Biochemist: The target is a Rid family hydrolase from Pseudomonadota, with sequence: MSTPVPMHRFINPPGLYDPAPNGYSHVAMAEGALRLVHVAGQGGEDAGGRLPDDFDAQVAQALWNLQLALAAAGAGPEHVLKLTLLVVDHSQARLASVSGALKALWGALPTPACTLIPVPRLALDGMLFEIDAMAAVPLAPSPAGGFAARLS

The starting minibinder is: MSYEILSKQYEDVNGWRFLSVVILIEGEEKPRRLNMNAKGATEEEIERRIEQYVSVVEEGRKQ

Here is the predicted structure of the unmutated complex.
């Protein structure tokens, strides 16, 4: 008989400062049979490649693009273990803005681990924000048709 | 691909105005929560984003 189904755990150990106000967890882990998903950096471009000038508008679009990229792999925010944020002209104001957007996206879900990296520029002129993600999607046996269970 | 909108809720968070949409996609047991910037967004724009998301899910199922 197999061990427990895959699960994601998010841990903020005693002795580390509380990261929740900044919208992330110190540790994220997943165990079990999983599909690993790496999402390439998502900028603020829309589907037509148009990039808004405003930082907050780029953050909003990048988070939308992230949701689409995750969905393509059968994943959602609840499957994300780690985020990497790249910010041009980083400031405490931009930190607060990004943290707010992440809190809105994750809502009541546990937040992933996160690293923010100030950078001199990103790949394209005018880019101010980029986000990538690593996620893990459980490969729990599907009851659809019972078919897979009979064959295994 | 069919889906049903179960709820829409606007949230103001730290100067952001977000729309949280819960949808149930045909063939799935669990609803999905989508979150998008709602500042200045029309109902038509919101609908296009939801349809875009559902299209991505549909394409992923074909893989």
């Amino acid at each position: 008989m197999s061990t427990p189904v895959p699960m994601h755990r998010f841990i903020n150990p005693p002795g580390l400062y509380d990261p929740a106000p900044n919208g992330y967890s110190h540790v994220a882990m997943a165990e079990g049979a999983l599909r690993l998903v790496h999402v390439a950096g998502q900028g603020g471009e829309d589907a037509g490649g148009r990039l808004p000038d405003d930082f907050d508008a780029q953050v909003a679009q990048a988070l939308w693009n992230l949701q689409l990229a995750l969905a393509a792999a059968g994943a959602g925010p609840e499957h994300v273990l780690k985020l990497t944020l790249l910010v041009v002209d980083h400031s405490q104001a931009r930190l607060a803005s990004v943290s707010g957007a992440l809190k809105a996206l994750w809502g009541a879900l546990p937040t992933p681990a996160c690293t923010l990296i100030p950078v001199p520029r990103l790949a394209l002129d005018g880019m101010l924000f980029e986000i990538d993600a690593m996620a893990a999607v459980p490969l729990a046996p599907s009851p659809a048709g019972g078919f897979a269970a009979r064959l295994s | 691909m069919s889906y049903e909108i179960l709820s829409k809720q606007y949230e103001d968070v730290n100067g952001w105005r977000f729309l949280s949409v819960v949808i149930l996609i045909e063939g799935e047991e669990k609803p999905r929560r989508l979150n998008m910037n709602a500042k200045g967004a029309t109902e038509e724009e919101i609908e296009r984003r939801i349809e875009q998301y559902v299209s991505v899910v549909e394409e992923g199922r074909k893989q």

Structural biologist: All structures and binding effects here are predictions, not measurements, and may be mistaken.

Biochemist: What happens with binder Tyr53 to Ile?

Structural biologist: The modelled interface deteriorates sharply. This helix position still touches target Trp64, Leu68 and Ala71, and adds Gln67, but binder Val56 loses target Leu68. The aromatic ring may fill this hydrophobic patch better.

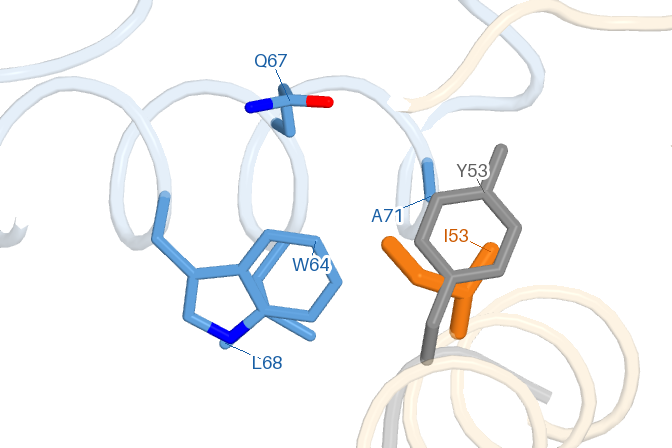
Tyr53 to Ile beside target Trp64, Gln67, Leu68 and Ala71, with the old side chain gray, the new orange and target residues blue. These views use one predicted model apiece and draw its polar contacts as dashes; the description keeps to bonds found in a majority of the models.

Biochemist: And binder Asn14 to Glu?

Structural biologist: It comes out ahead in the prediction and becomes the reference. The loop asparagine only grazes target Gly100, whereas glutamate rests against it and forms a salt bridge with target Lys103. That charge pairing probably helps.

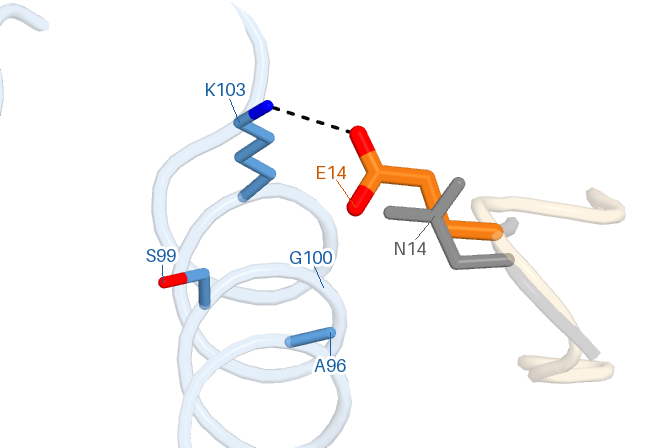
Asn14 to Glu near target Gly100 and Lys103.

Biochemist: What about binder Trp16 to Ile, Glu29 to Trp and Val56 to Ile?

Structural biologist: The candidate falls behind in the prediction. On the second strand, Trp16 spans target Asp56, Val59, Ala60, Ser97, Gly100 and Ala101; isoleucine reaches only Asp56. The salt bridge also disappears. Binder position 29 makes no steady contact either way, and 56 keeps its partners, so I suspect the lost ring, though no edit is isolated.

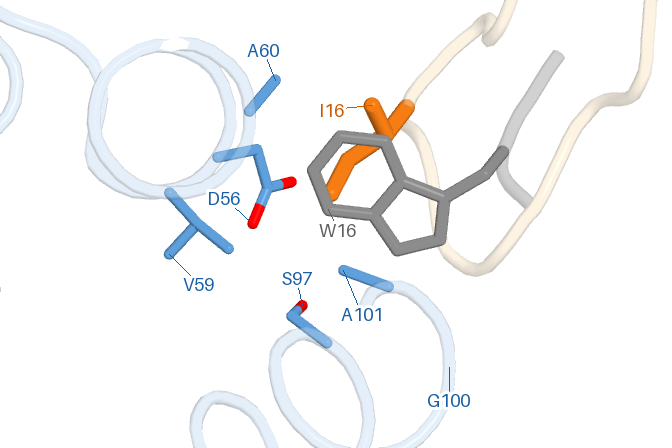
Trp16 to Ile with target Asp56, Val59, Ala60, Ser97 and Ala101.

Biochemist: How does binder Gln52 to Arg fare?

Structural biologist: It is predicted to destabilize the complex greatly. This helix position keeps touching target Leu68 but loses its hydrogen bond to target Trp64, plausibly because arginine's side chain cannot accept one from the indole NH.

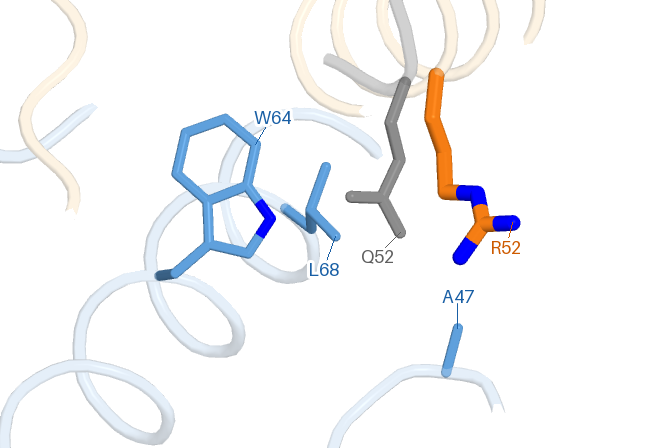
Gln52 to Arg beside target Trp64 and Leu68.

Biochemist: And binder Asn35 to Pro?

Structural biologist: The modelled interface improves, making this the reference. On the third strand, proline gives up asparagine's hydrogen bond to target Ala104, and binder Arg33 bonds to that backbone instead. Proline keeps the backbone bond to target Gln67 and the contact with Leu105, and now also nestles against Gln67, suggesting a closer fit.

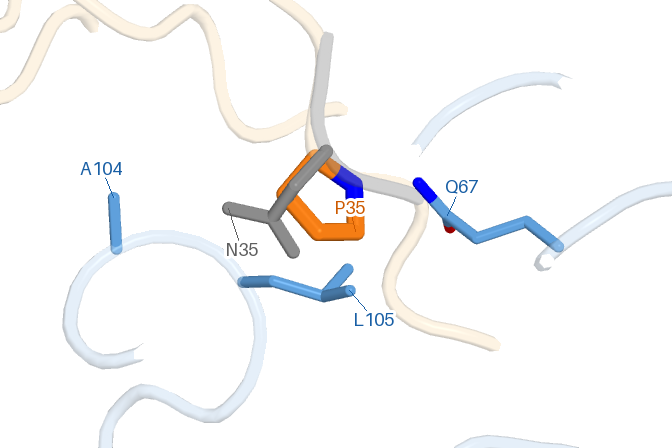
Asn35 to Pro among target Gln67, Ala104 and Leu105.

Biochemist: What of binder Phe18 to Val, Met36 to Gly and Val56 to Ile?

Structural biologist: Together they come out behind in the prediction. On the strands, position 18 nearly loses target Ala104 and position 36 loses target Trp64, while helix position 56 keeps its partners. Reduced hydrophobic coverage is a likely cause, but the edits' shares are unclear.

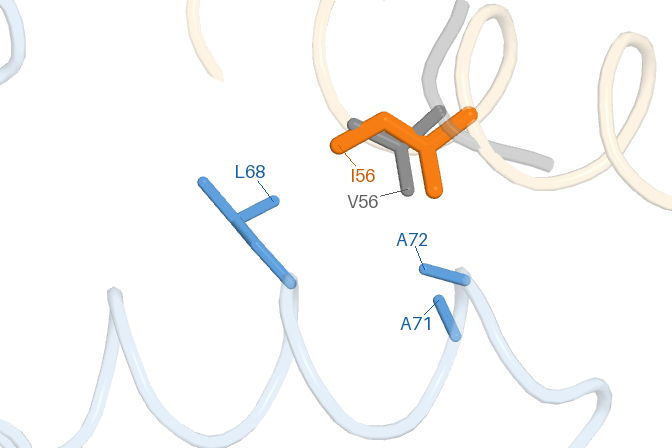
Val56 to Ile against target Leu68, Ala71 and Ala72.

Biochemist: What does binder Gln52 to Glu do?

Structural biologist: The prediction is essentially unchanged, so the reference stays. Glutamate preserves the target Leu68 contact and Trp64 hydrogen bond, consistent with this position needing an acceptor.

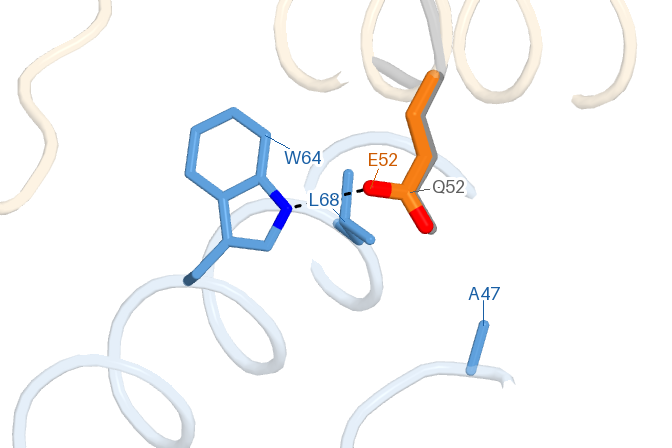
Gln52 to Glu beside target Trp64 and Leu68.

Biochemist: And binder Phe18 to Tyr?

Structural biologist: It comes out about level in the prediction and is not kept. Either ring lies against target Ala104, and the hydroxyl finds no new target partner.

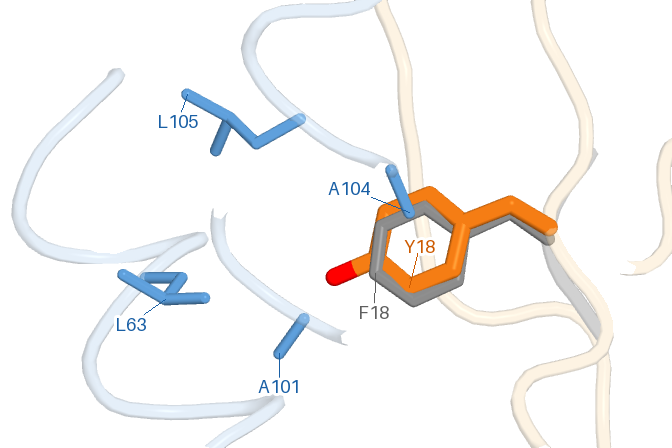
Phe18 to Tyr near target Ala101, Ala104 and Leu105.

Biochemist: How about binder Leu34 to Tyr?

Structural biologist: The modelled interface deteriorates severely, and the binder cannot be placed reliably. In the reference, this third-strand leucine only brushes target Gln67, so its contacts do not explain the loss.

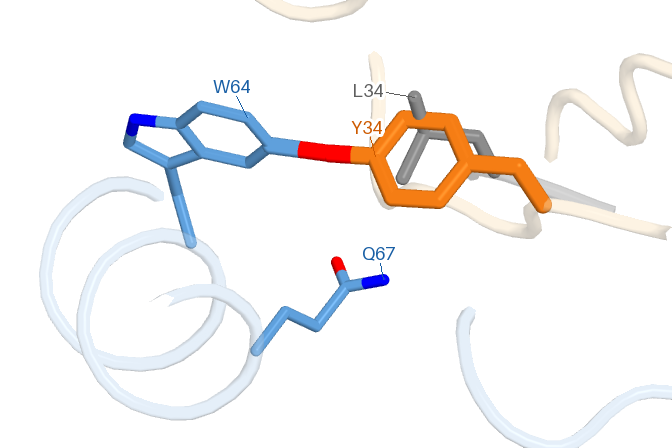
Leu34 to Tyr near target Trp64 and Gln67.

Biochemist: What follows from binder Pro35 to Tyr?

Structural biologist: It is predicted to destabilize the complex. Tyrosine keeps the backbone bond to target Gln67 but no longer nestles against it. It bonds to target Ala104, while binder Arg33 loses its bonds to the backbone of target Ala104 and Leu105. The larger ring may displace the arginine.

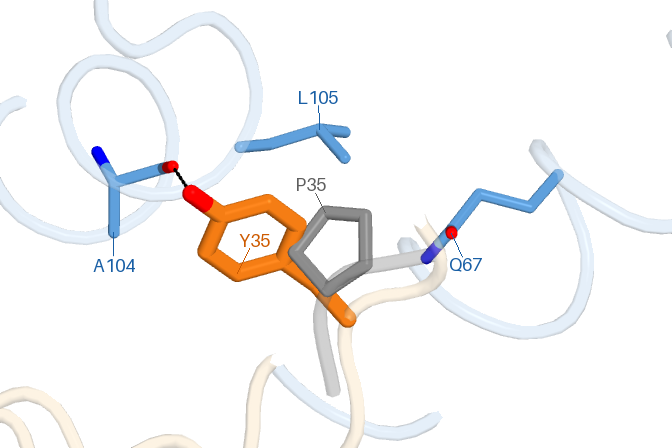
Pro35 to Tyr among target Gln67, Ala104 and Leu105.

Biochemist: And binder Val22 to Ile, Gln52 to Glu and Gly60 to Ala?

Structural biologist: This candidate is predicted to stabilize the complex, and all three edits enter the reference. On the helix, alanine settles against target Ala72, which glycine hardly reaches. Second-strand position 22 has no steady target contact, and Glu52 keeps glutamine's partners. Since Glu52 alone changes little, the gain may come from the new methyl group, an effect of Ile22 on the fold, or both.

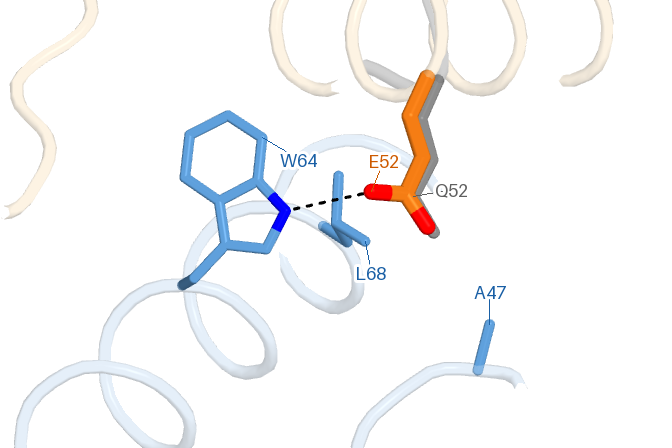
Gln52 to Glu with target Ala47, Trp64 and Leu68.

Biochemist: What about binder Trp16 to Tyr, Glu52 to Tyr and Ala60 to Asn?

Structural biologist: They land far behind in the prediction, with the binder in a different pose. Tyr16 moves to target Ala75, Gly76 and Glu78, Tyr52 to target Lys103, and Asn60 to target Ala93 and Ala96. All three abandon their former partners, and no single edit can be blamed.

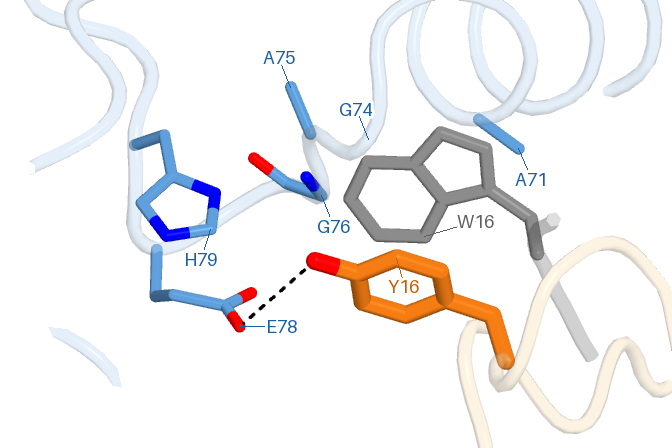
Trp16 to Tyr near target Ala75, Gly76 and Glu78, with the old binder laid onto the new pose.

Biochemist: How do binder Glu14 to His, Arg33 to Ile and Leu34 to Asp fare?

Structural biologist: The modelled interface deteriorates greatly. Histidine replaces the salt bridge to target Lys103 with a hydrogen bond. On the third strand, isoleucine cannot make arginine's bonds to the target backbone. Asp34 loses leucine's contact with target Trp64 and takes over Pro35's backbone bond to target Gln67. Any of these could contribute.

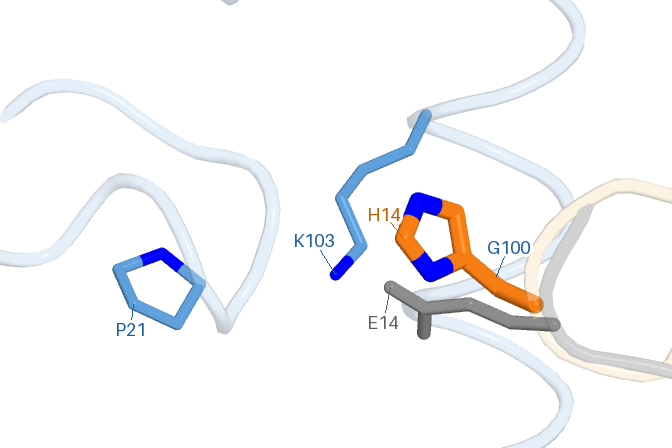
Glu14 to His near target Gly100 and Lys103.

Biochemist: And binder Leu34 to Glu?

Structural biologist: It is predicted to destabilize the complex strongly. In this reference leucine touches target Trp64; glutamate only skims target Gln67, and binder Pro35 loses its packing there. With tyrosine also faring poorly, the position seems to prefer an aliphatic side chain.

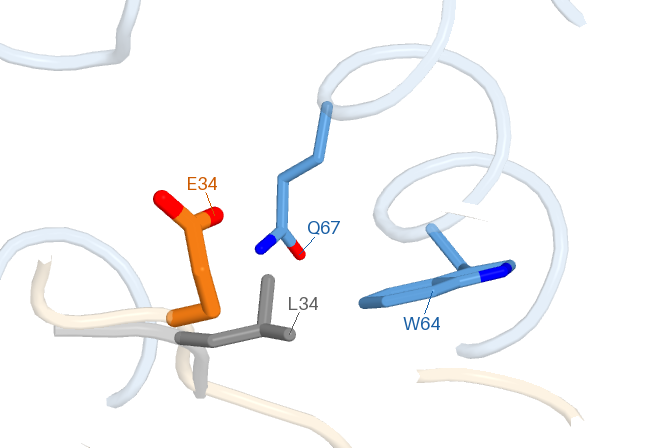
Leu34 to Glu beside target Trp64 and Gln67.

Biochemist: What of binder Glu14 to Asn, Met36 to Gln and Ala60 to Thr?

Structural biologist: The candidate comes out behind in the prediction. Gln36 still touches target Trp64, and Thr60 hydrogen-bonds to the backbone of target Ala71 and Ala72, but Asn14 loses target Lys103. The earlier single edit at 14 suggests the missing salt bridge accounts for some of the decline.

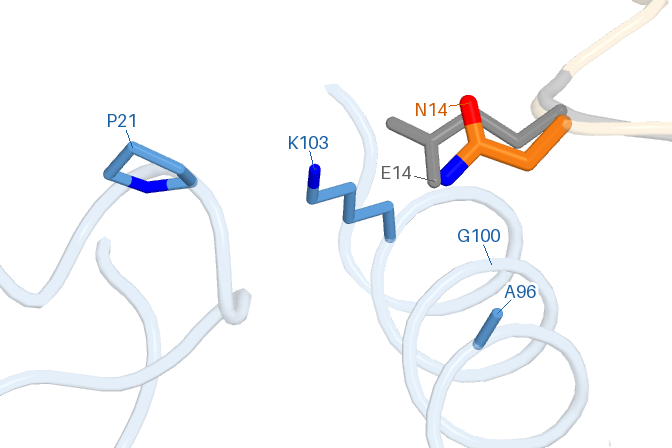
Glu14 to Asn near target Gly100 and Lys103.

Biochemist: And binder Glu14 to Phe, Tyr53 to Phe and Ala60 to Glu?

Structural biologist: The modelled interface deteriorates sharply, and the pose changes. Phe14 leaves target Lys103 for Ala71 and Ala72, Phe53 leaves the target's Trp64 patch for Gly100 and Ala101, and Glu60 moves to target Gln92, Ala93 and Ala96. Swapping charged and nonpolar groups may spoil the original match, but the effects cannot be separated.

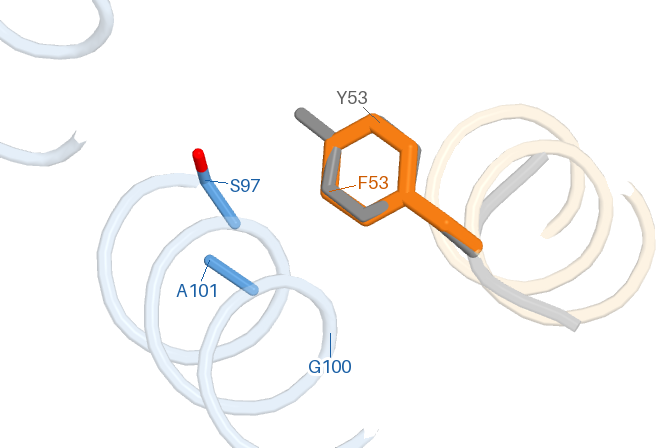
Tyr53 to Phe near target Ser97, Gly100 and Ala101, with the old binder laid onto the new pose.

Biochemist: What does binder Phe18 to Glu do?

Structural biologist: It falls far behind in the prediction. Phenylalanine covers target Ala104 and Leu105, while glutamate retains only Ala104, and binder Val13 and Glu14 lose contacts too. A carboxylate probably suits this nonpolar surface poorly.

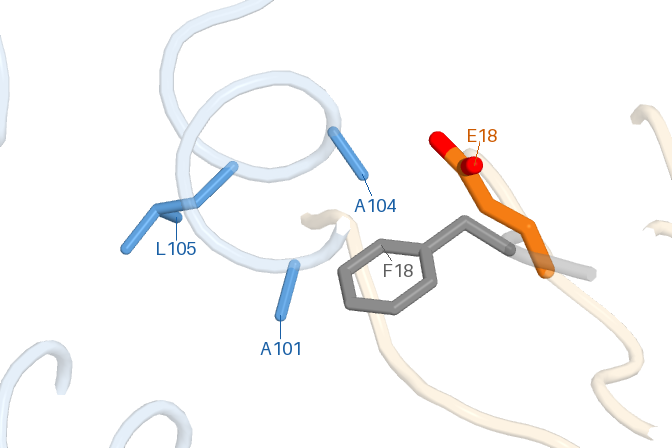
Phe18 to Glu near target Ala101, Ala104 and Leu105.

Biochemist: Which candidate is best overall?

Structural biologist: The one carrying Asn14 to Glu, Val22 to Ile, Asn35 to Pro, Gln52 to Glu and Gly60 to Ala. It comes out far ahead of the start in the prediction, with a confidently modelled interface.

Its sequence is: MSYEILSKQYEDVEGWRFLSVIILIEGEEKPRRLPMNAKGATEEEIERRIEEYVSVVEEARKQ

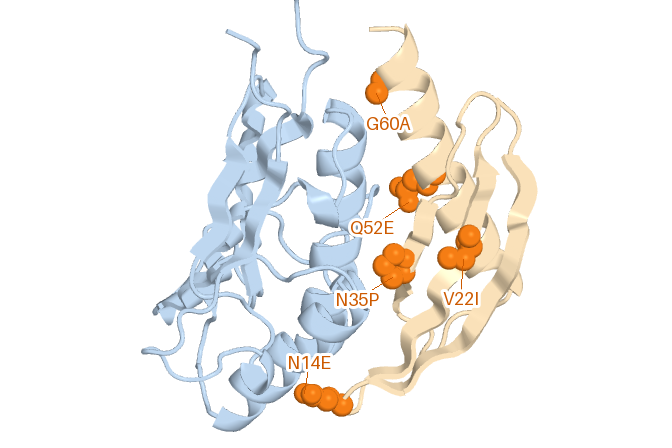
The final complex, with the target pale blue, the binder pale orange and side chains differing from the start as orange spheres.

Biochemist: So what does this target want from a binder?

Structural biologist: The predictions favor hydrophobic cover over its helices, supported by specific polar bonds. On the binder's strands, that means a broad Trp16 reaching from target Asp56 to Ala101, an aromatic ring at 18 over target Ala104, Leu34 and Met36 against target Trp64, and Pro35 beside target Gln67. On its helix, Tyr53, Val56 and a small Ala60 cover target Trp64, Leu68, Ala71 and Ala72.

The favored polar groups are Glu14 facing target Lys103, Arg33 bonding to the backbone of target Ala104 and Leu105, and an acceptor, Gln or Glu, at binder position 52 for target Trp64. The predictions disfavor glutamate at binder positions 18 or 34, tyrosine at 34 or 35, arginine at 52 and isoleucine at 53. Shrinking binder Trp16, Phe18 or Met36 also looks unfavorable, though that evidence comes from combined edits.